Side-chain replacements in a nanobody against an HPF/RaiA family protein

The target is an HPF/RaiA family ribosome-associated protein from Colwelliaceae.

Target sequence: MKIKVQNDLIDIDQSITEYIQRMLRLGLSKYSTNISSINFLVSRVKEQRDKDDKHCVLTITLVNRENIVAEETQPDLNFAIDRVIQKATRKITRKLLS

Starting nanobody, numbered sequentially along the chain: QVQLVESGGGSVQPGGSLRLSCVVSGYTSSIDEVGWFRQVPGKGLEWVSGIEWDDGNTYYADSVKGRFTISQDNAKNTVYLQMNSLKPEDTAMYYCAALRFYDYTGDVTAYWGKGTQVTVSS

Co-folded model of the target and the binder:
Amino acid sequence: MKIKVQNDLIDIDQSITEYIQRMLRLGLSKYSTNISSINFLVSRVKEQRDKDDKHCVLTITLVNRENIVAEETQPDLNFAIDRVIQKATRKITRKLLS
Amino acid sequence: QVQLVESGGGSVQPGGSLRLSCVVSGYTSSIDEVGWFRQVPGKGLEWVSGIEWDDGNTYYADSVKGRFTISQDNAKNTVYLQMNSLKPEDTAMYYCAALRFYDYTGDVTAYWGKGTQVTVSS
């Protein structure tokens, strides 16, 4: 399961990248046989001066080449990471009910 | 526990519209999401759409995006599926389901309705 973290913020350090990788492995390892690759993009939303929102885009490529995409925007980066992973795992779960 | 009752199915011509209803009752505080699934005889179950019970976020399968709209009323005890631009391929038994996700294990509990038939034909 190949994980790539793309970081458009200059203030994301290695500890945040390691947290993202850890949370991705924790949340997605139960689907690892179905997952080909994972791309995680984090960026800062700059449309409002007094807000420091973070935007996360999680793209999961399945072995059948389908993509699962989840997005989340939050002022707290850790919460945005946790929420976008939750959304992605639930999208996979719905597909498995089918 | 949780009980779901679908209604609003019927026969329509291609291009027509139907509105399905799902009345949810019982112990609803444990529900994360209500979804619509459909099944053609002899084929597997297909997820169609979902709405988060508390937050109201909506999700759609690619096959219905732009044609179907899921919603809930202010009391959050009824979920609707507005189906527009219906095609013969939409012919199926439609089920609503209340889903509880156990995110740390990846398990899900589903409570199913009995289904309502939708038939799209000339």
């Amino acid at each position: 399961m190949k994980i790539k973290v793309q970081n458009d913020l200059i203030d994301i350090d290695q500890s945040i990248t390691e947290y993202i990788q850890r949370m991705l492995r924790l949340g997605l390892s139960k689907y690892s046989t179905n997952i080909s690759s994972i791309n995680f993009l984090v960026s800062r939303v700059k449309e409002q001066r007094d807000k420091d929102d973070k935007h996360c885009v999680l793209t999961i490529t399945l072995v059948n080449r389908e993509n699962i995409v989840a997005e989340e925007t939050q002022p707290d980066l850790n919460f945005a990471i946790d929420r976008v992973i939750q959304k992605a795992t639930r999208k996979i779960t719905r597909k498995l009910l089918s | 526990q949780v009980q779901l009752v679908e209604s609003g199915g019927g026969s329509v011509q291609p291009g027509g519209s139907l509105r399905l209803s799902c009345v949810v009752s019982g112990y609803t505080s444990s529900i994360d999401e209500v979804g619509w699934f459909r099944q053609v005889p002899g084929k597997g179950l297909e997820w169609v759409s979902g709405i988060e019970w508390d937050d109201g976020n909506t999700y759609y399968a690619d096959s219905v995006k732009g044609r179907f709209t899921i919603s809930q009323d202010n009391a959050k005890n009824t979920v609707y599926l507005q189906m527009n631009s219906l095609k013969p391929e939409d012919t199926a038994m439609y089920y609503c389901a209340a889903l509880r996700f156990y995110d740390y294990t990846g398990d899900v509990t589903a409570y199913w309705g009995k289904g309502t038939q939708v038939t799209v034909s000339s």

All structures and outcomes here are computed predictions, and none has been tested by experiment.

1. With p.Asn57Tyr, predicted affinity rises. In the binder's CDR2 loop, Asn57 only grazes target Arg83, whereas the tyrosine packs against target Lys87. An aromatic ring can lie along the hydrocarbon stem of a lysine, which probably accounts for the gain. This design becomes the running best.

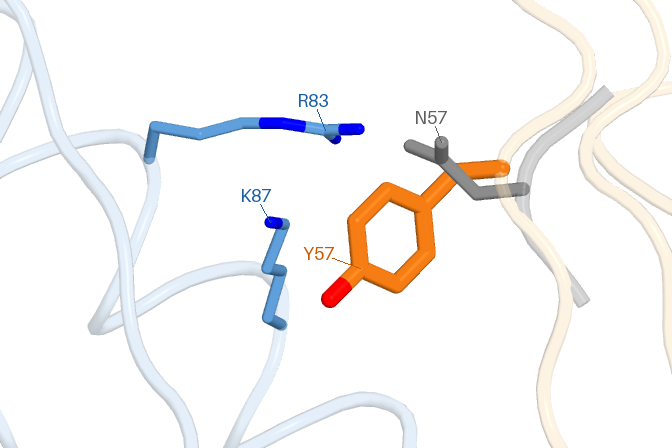
Replacement p.Asn57Tyr beside target Arg83 and Lys87, with the old side chain gray, the new one orange and target residues blue. Here and below, any dashes link polar atoms that lie close in one sampled model; some don't hold up in repeat predictions, and the text doesn't count them.

2. The CDR1 replacement p.Asp32Ala ranks far worse than the running best and is dropped. Asp32 makes only marginal contact with target Arg90, yet the alanine variant cannot be placed reliably on the target. The negative charge may help near this arginine even without a salt bridge.

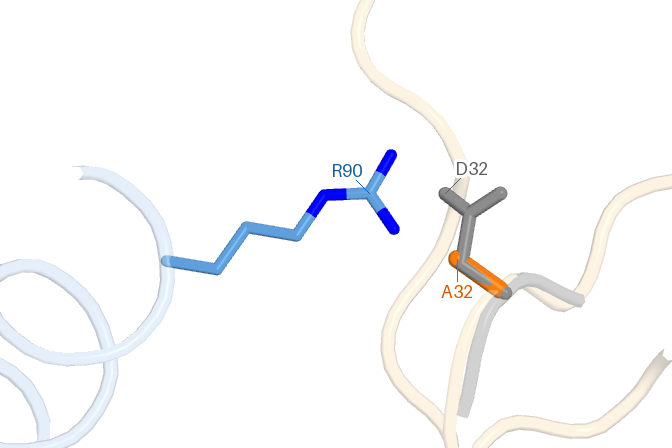
Replacement p.Asp32Ala with target Arg90.

3. Predicted affinity falls sharply with p.Val108Asp, in CDR3. Valine rests against target Thr93 and Leu97, while aspartate leaves the binding arrangement uncertain. A carboxylate is costly to strip of water and probably suits this largely nonpolar patch poorly. Valine stays.

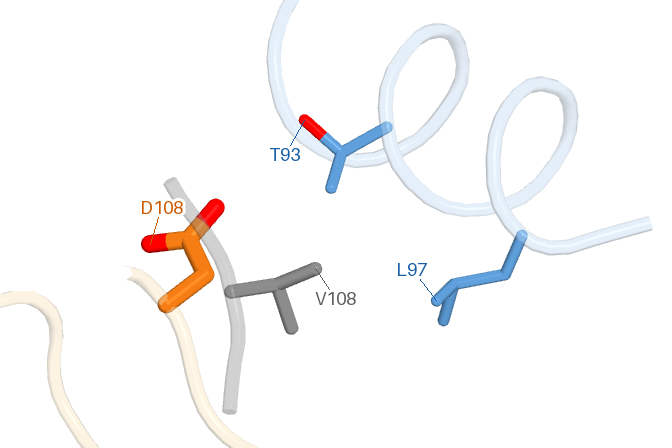
Replacement p.Val108Asp near target Thr93 and Leu97.

4. The modelled interface improves greatly with p.Phe101Ser, in CDR3. Phenylalanine lies against target Arg90 and Thr93; serine instead sits against Gln86 and hydrogen-bonds to Arg90, and the nanobody shifts. Binder Glu33 gains a salt bridge to target Arg90, and binder Leu99 moves from target Leu97 onto Arg90 and Arg94. In exchange, binder Glu52 loses its salt bridge to target Arg83, and binder Tyr59 leaves target Arg94. Removing the bulky ring plausibly lets several side chains gather around Arg90. The running best now carries p.Asn57Tyr + p.Phe101Ser.

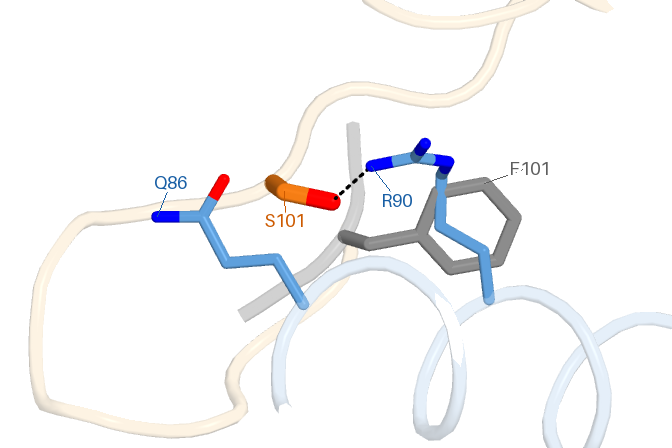
Replacement p.Phe101Ser with target Gln86 and Arg90.

5. Against this new running best, p.Val108Ile ranks far worse. Since the shift, binder Val108 nestles against target Thr89, Arg90 and Thr93. Isoleucine keeps the branched, nonpolar character and adds just one carbon, yet yields no dependable complex. This suggests a site with little spare room, and valine is kept.

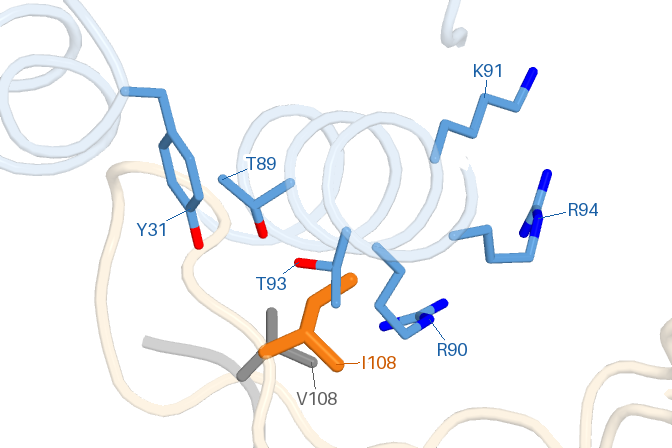
Replacement p.Val108Ile among target residues including Thr89, Arg90 and Thr93.

6. Predicted affinity is much lower with p.Tyr102Phe, which is discarded. This CDR3 tyrosine merely brushes target Gln86, but without its hydroxyl the nanobody's placement becomes doubtful. The contacts do not explain so large an effect.

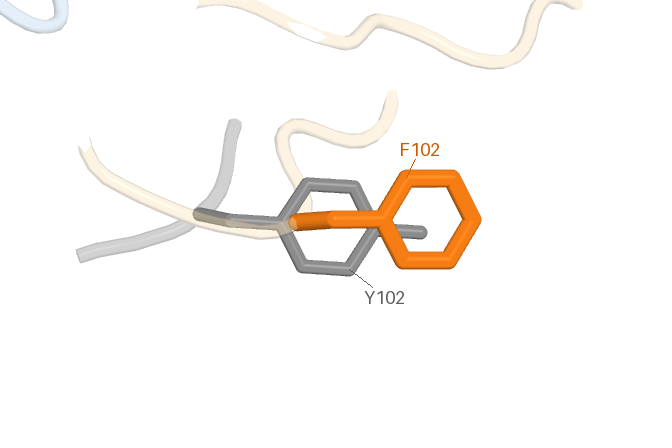
Replacement p.Tyr102Phe, with no target residue near enough to draw.

7. With p.Ser101Arg, the modelled interface deteriorates severely. Serine touches target Gln86 and hydrogen-bonds to Arg90, whereas arginine gives no convincing arrangement. Both phenylalanine and arginine do worse than serine here, so bulk is the likely shared problem, perhaps compounded by a positive charge beside Arg90. Serine remains.

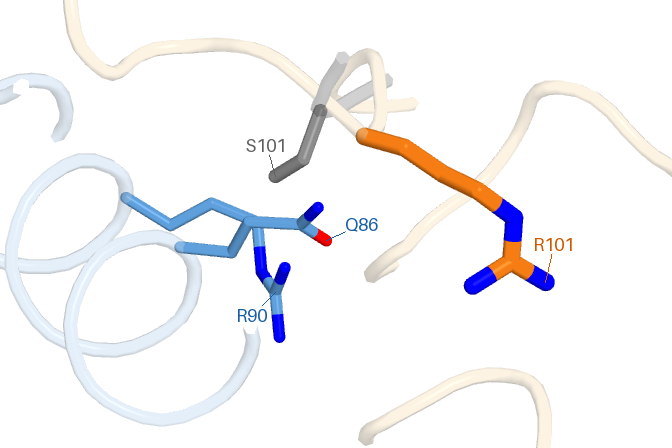
Replacement p.Ser101Arg beside target Gln86 and Arg90.

8. The CDR3 replacement p.Tyr104Asp ranks far worse and is set aside. Tyr104 lies against target Met23 and Asp82, with a backbone hydrogen bond to the latter. The variant has no trustworthy placement, plausibly because it removes a broad packing surface and brings a negative charge toward Asp82.

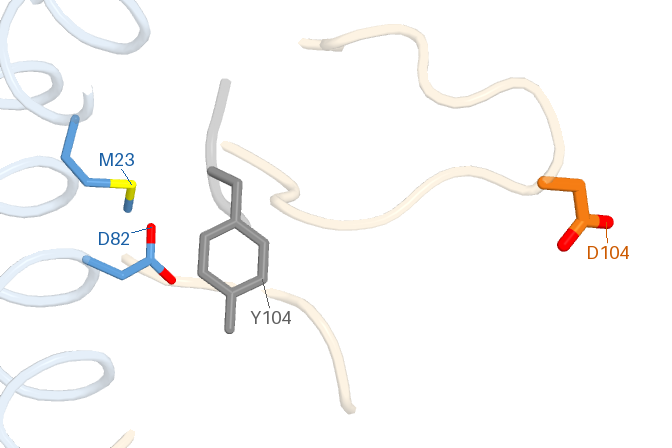
Replacement p.Tyr104Asp with target Met23 and Asp82.

9. Predicted affinity falls steeply with p.Glu33Thr, in CDR1. Glutamate packs against target Arg90 and Arg94 and forms salt bridges with both. Threonine is short and neutral, so loss of these ion pairs probably explains why no clear binding mode emerges. Glutamate is retained.

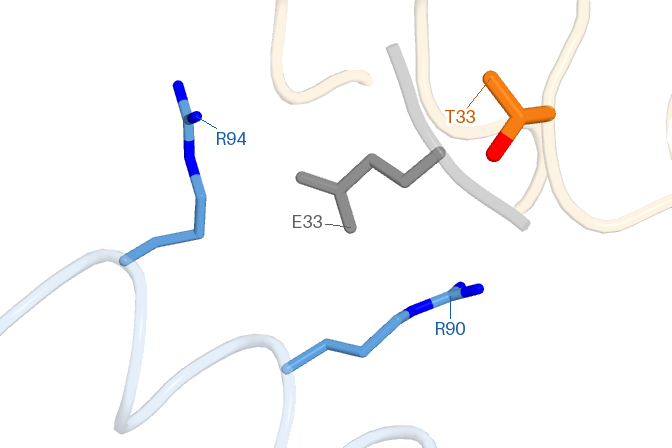
Replacement p.Glu33Thr near target Arg90 and Arg94.

10. The step to p.Thr105Asn leaves predicted affinity much lower, and the running best stands. In CDR3, Thr105 only skims target Leu26 and Gly27. Asparagine is also polar, yet the complex becomes uncertain, a result these light contacts cannot account for.

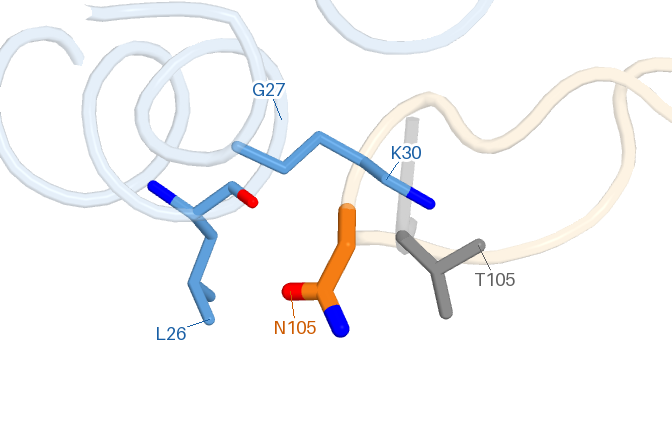
Replacement p.Thr105Asn with target Leu26, Gly27 and Lys30.

11. The modelled interface deteriorates markedly with p.Val108Leu, so valine stays. Its fit against target Thr89, Arg90 and Thr93 gives way to an unreliable placement. Taken with aspartate and isoleucine, leucine suggests that this position needs a side chain both nonpolar and compact.

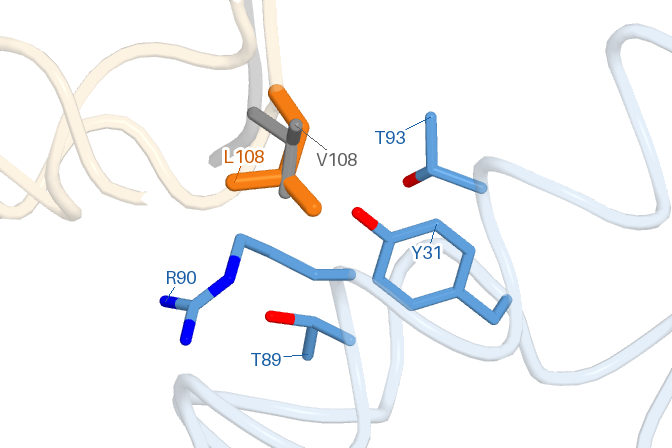
Replacement p.Val108Leu among target Tyr31, Thr89, Arg90 and Thr93.

12. With p.Asp107Gln, in CDR3, the design ranks far worse and is not kept. Asp107 forms a salt bridge with Lys30 in a target loop. Glutamine can hydrogen-bond but lacks the charge, which may be why the variant finds no well-defined position.

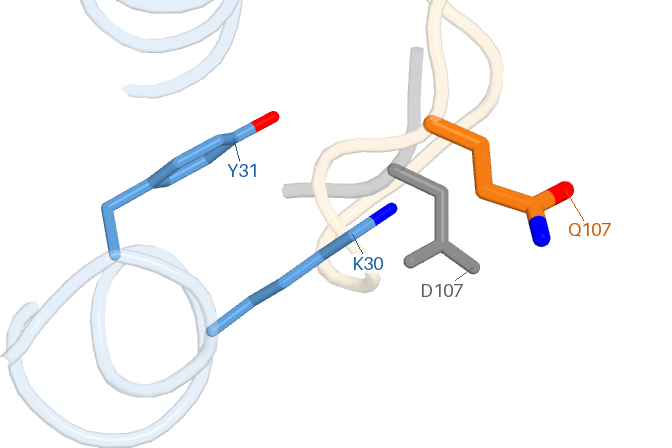
Replacement p.Asp107Gln beside target Lys30 and Tyr31.

13. Predicted affinity falls a long way with p.Asp107Arg. The acidic partner of target Lys30 becomes a long, positive side chain, and no credible complex results. Repulsion may contribute, but neutral glutamine also fares badly, so the lost salt bridge is the simpler inference. Aspartate remains.

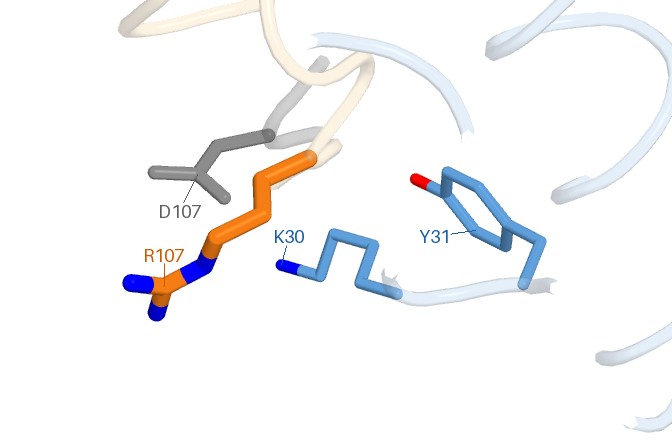
Replacement p.Asp107Arg beside target Lys30 and Tyr31.

14. The replacement p.Asp32Thr ranks far worse and is dropped. In the running best, binder Asp32 now packs against target Arg90; with threonine, the docking is unresolved. Neither alanine earlier nor polar threonine here stands in for aspartate, which points toward a role for its charge.

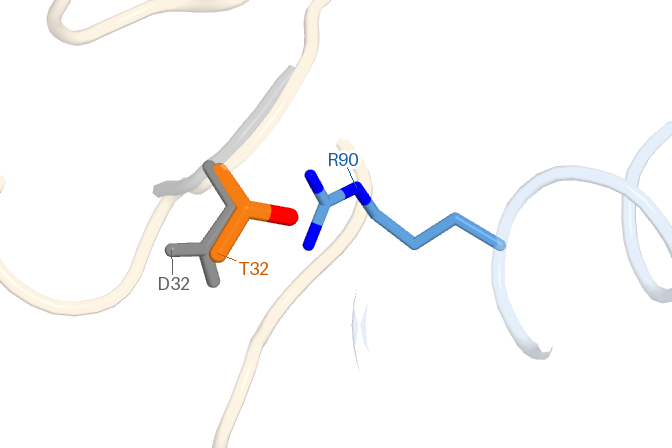
Replacement p.Asp32Thr with target Arg90.

15. Predicted affinity is far lower with p.Thr105Val, so threonine is kept. Valine has nearly the same shape but no hydroxyl, and the variant cannot be positioned with confidence. Given the asparagine result, both shape and hydroxyl may matter, although threonine's faint contacts with target Leu26 and Gly27 do not show why.

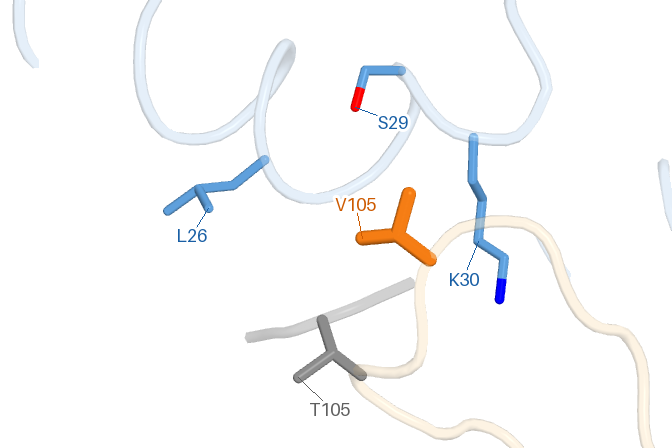
Replacement p.Thr105Val near target Leu26, Ser29 and Lys30.

16. With p.Glu33Asp, the modelled interface deteriorates greatly. Aspartate preserves the charge that pairs with target Arg90 and Arg94 but is one methylene shorter, and the binding geometry becomes uncertain. Bridging both arginines appears to require reach as well as charge. The running best is unchanged.

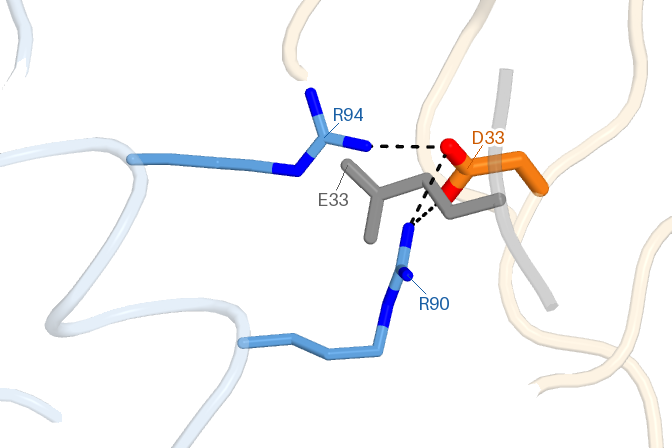
Replacement p.Glu33Asp with target Arg90 and Arg94.

17. The step to p.Glu33Tyr ranks far worse, and glutamate stays. Tyrosine could in principle stack on target Arg90 or Arg94, but it cannot reproduce the salt bridges, and no reliable complex appears. Length without charge seems insufficient too.

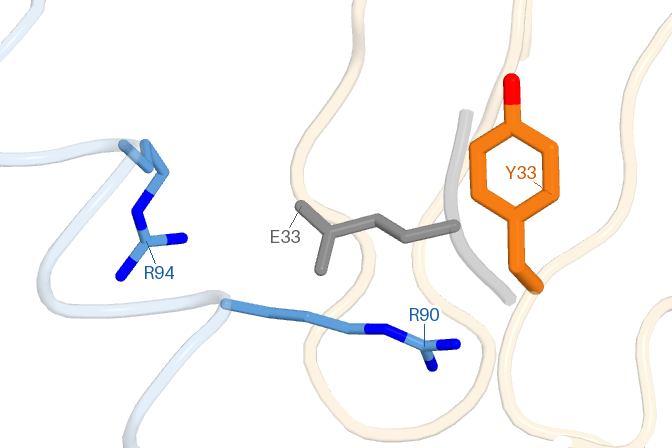
Replacement p.Glu33Tyr beside target Arg90 and Arg94.

18. Predicted affinity falls heavily with p.Leu99Lys, in CDR3, and leucine is retained. It lies against target Arg90 and Arg94, whereas the lysine variant has no settled placement. Bringing a positive charge to these arginines probably trades useful packing for repulsion.

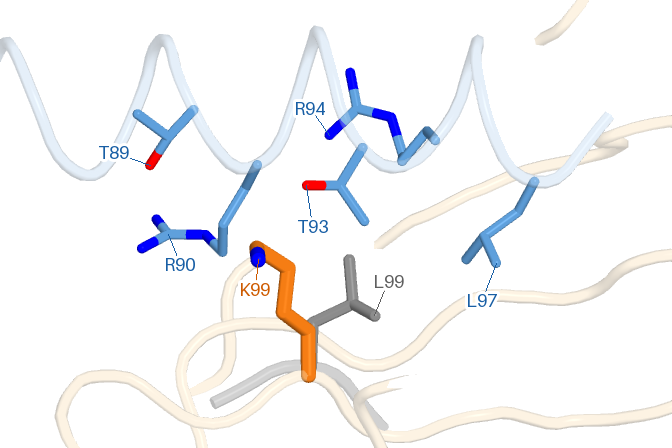
Replacement p.Leu99Lys among target residues including Arg90, Thr93 and Arg94.

The best design overall is p.Asn57Tyr + p.Phe101Ser. It ranks far better than the starting nanobody, and its interface is predicted with moderate confidence.

Final sequence: QVQLVESGGGSVQPGGSLRLSCVVSGYTSSIDEVGWFRQVPGKGLEWVSGIEWDDGYTYYADSVKGRFTISQDNAKNTVYLQMNSLKPEDTAMYYCAALRSYDYTGDVTAYWGKGTQVTVSS

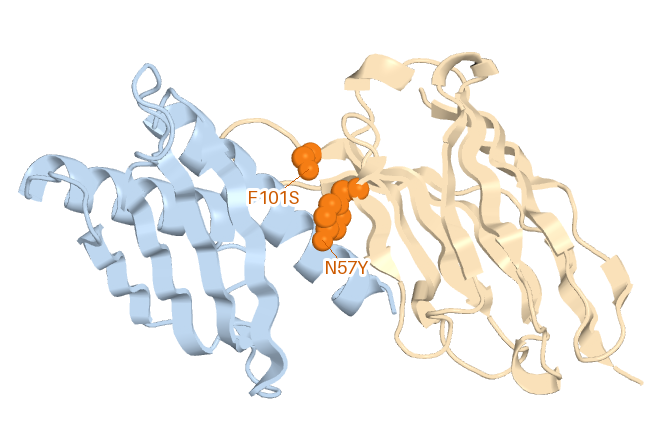
The final complex, with the target pale blue, the binder pale orange and the side chains of binder Tyr57 and Ser101 as orange spheres.

The predictions favor a binder that surrounds the target's helical Arg90 and Arg94 with acidic and nonpolar side chains. On the binder, this means glutamate at 33 to reach both arginines, aspartate at 32, leucine at 99, a small hydrogen-bonding serine at 101 and a compact valine at 108. Tyrosine at 57 helps when introduced, although its contact with target Lys87 is not evident in the final interface.

Around this center, the favored design pairs acidic Asp107 with target Lys30 and lays aromatic Tyr104 against target Met23 and Asp82. The binder's framework aromatics Phe37, Trp47 and Trp112 together cover target Arg94 and Leu97, and binder Asp103 hydrogen-bonds to target Gln86 despite the like charge of nearby Asp82; no step tests those four positions.

The predictions disfavor removing the acids at binder positions 32, 33 and 107, shortening Glu33, adding bulk at 101 or 108, placing positive charge at 99, 101 or 107, and placing aspartate at 104 or 108. They also favor keeping binder Tyr102 and Thr105, where even conservative replacements rank far worse despite little direct contact with the target.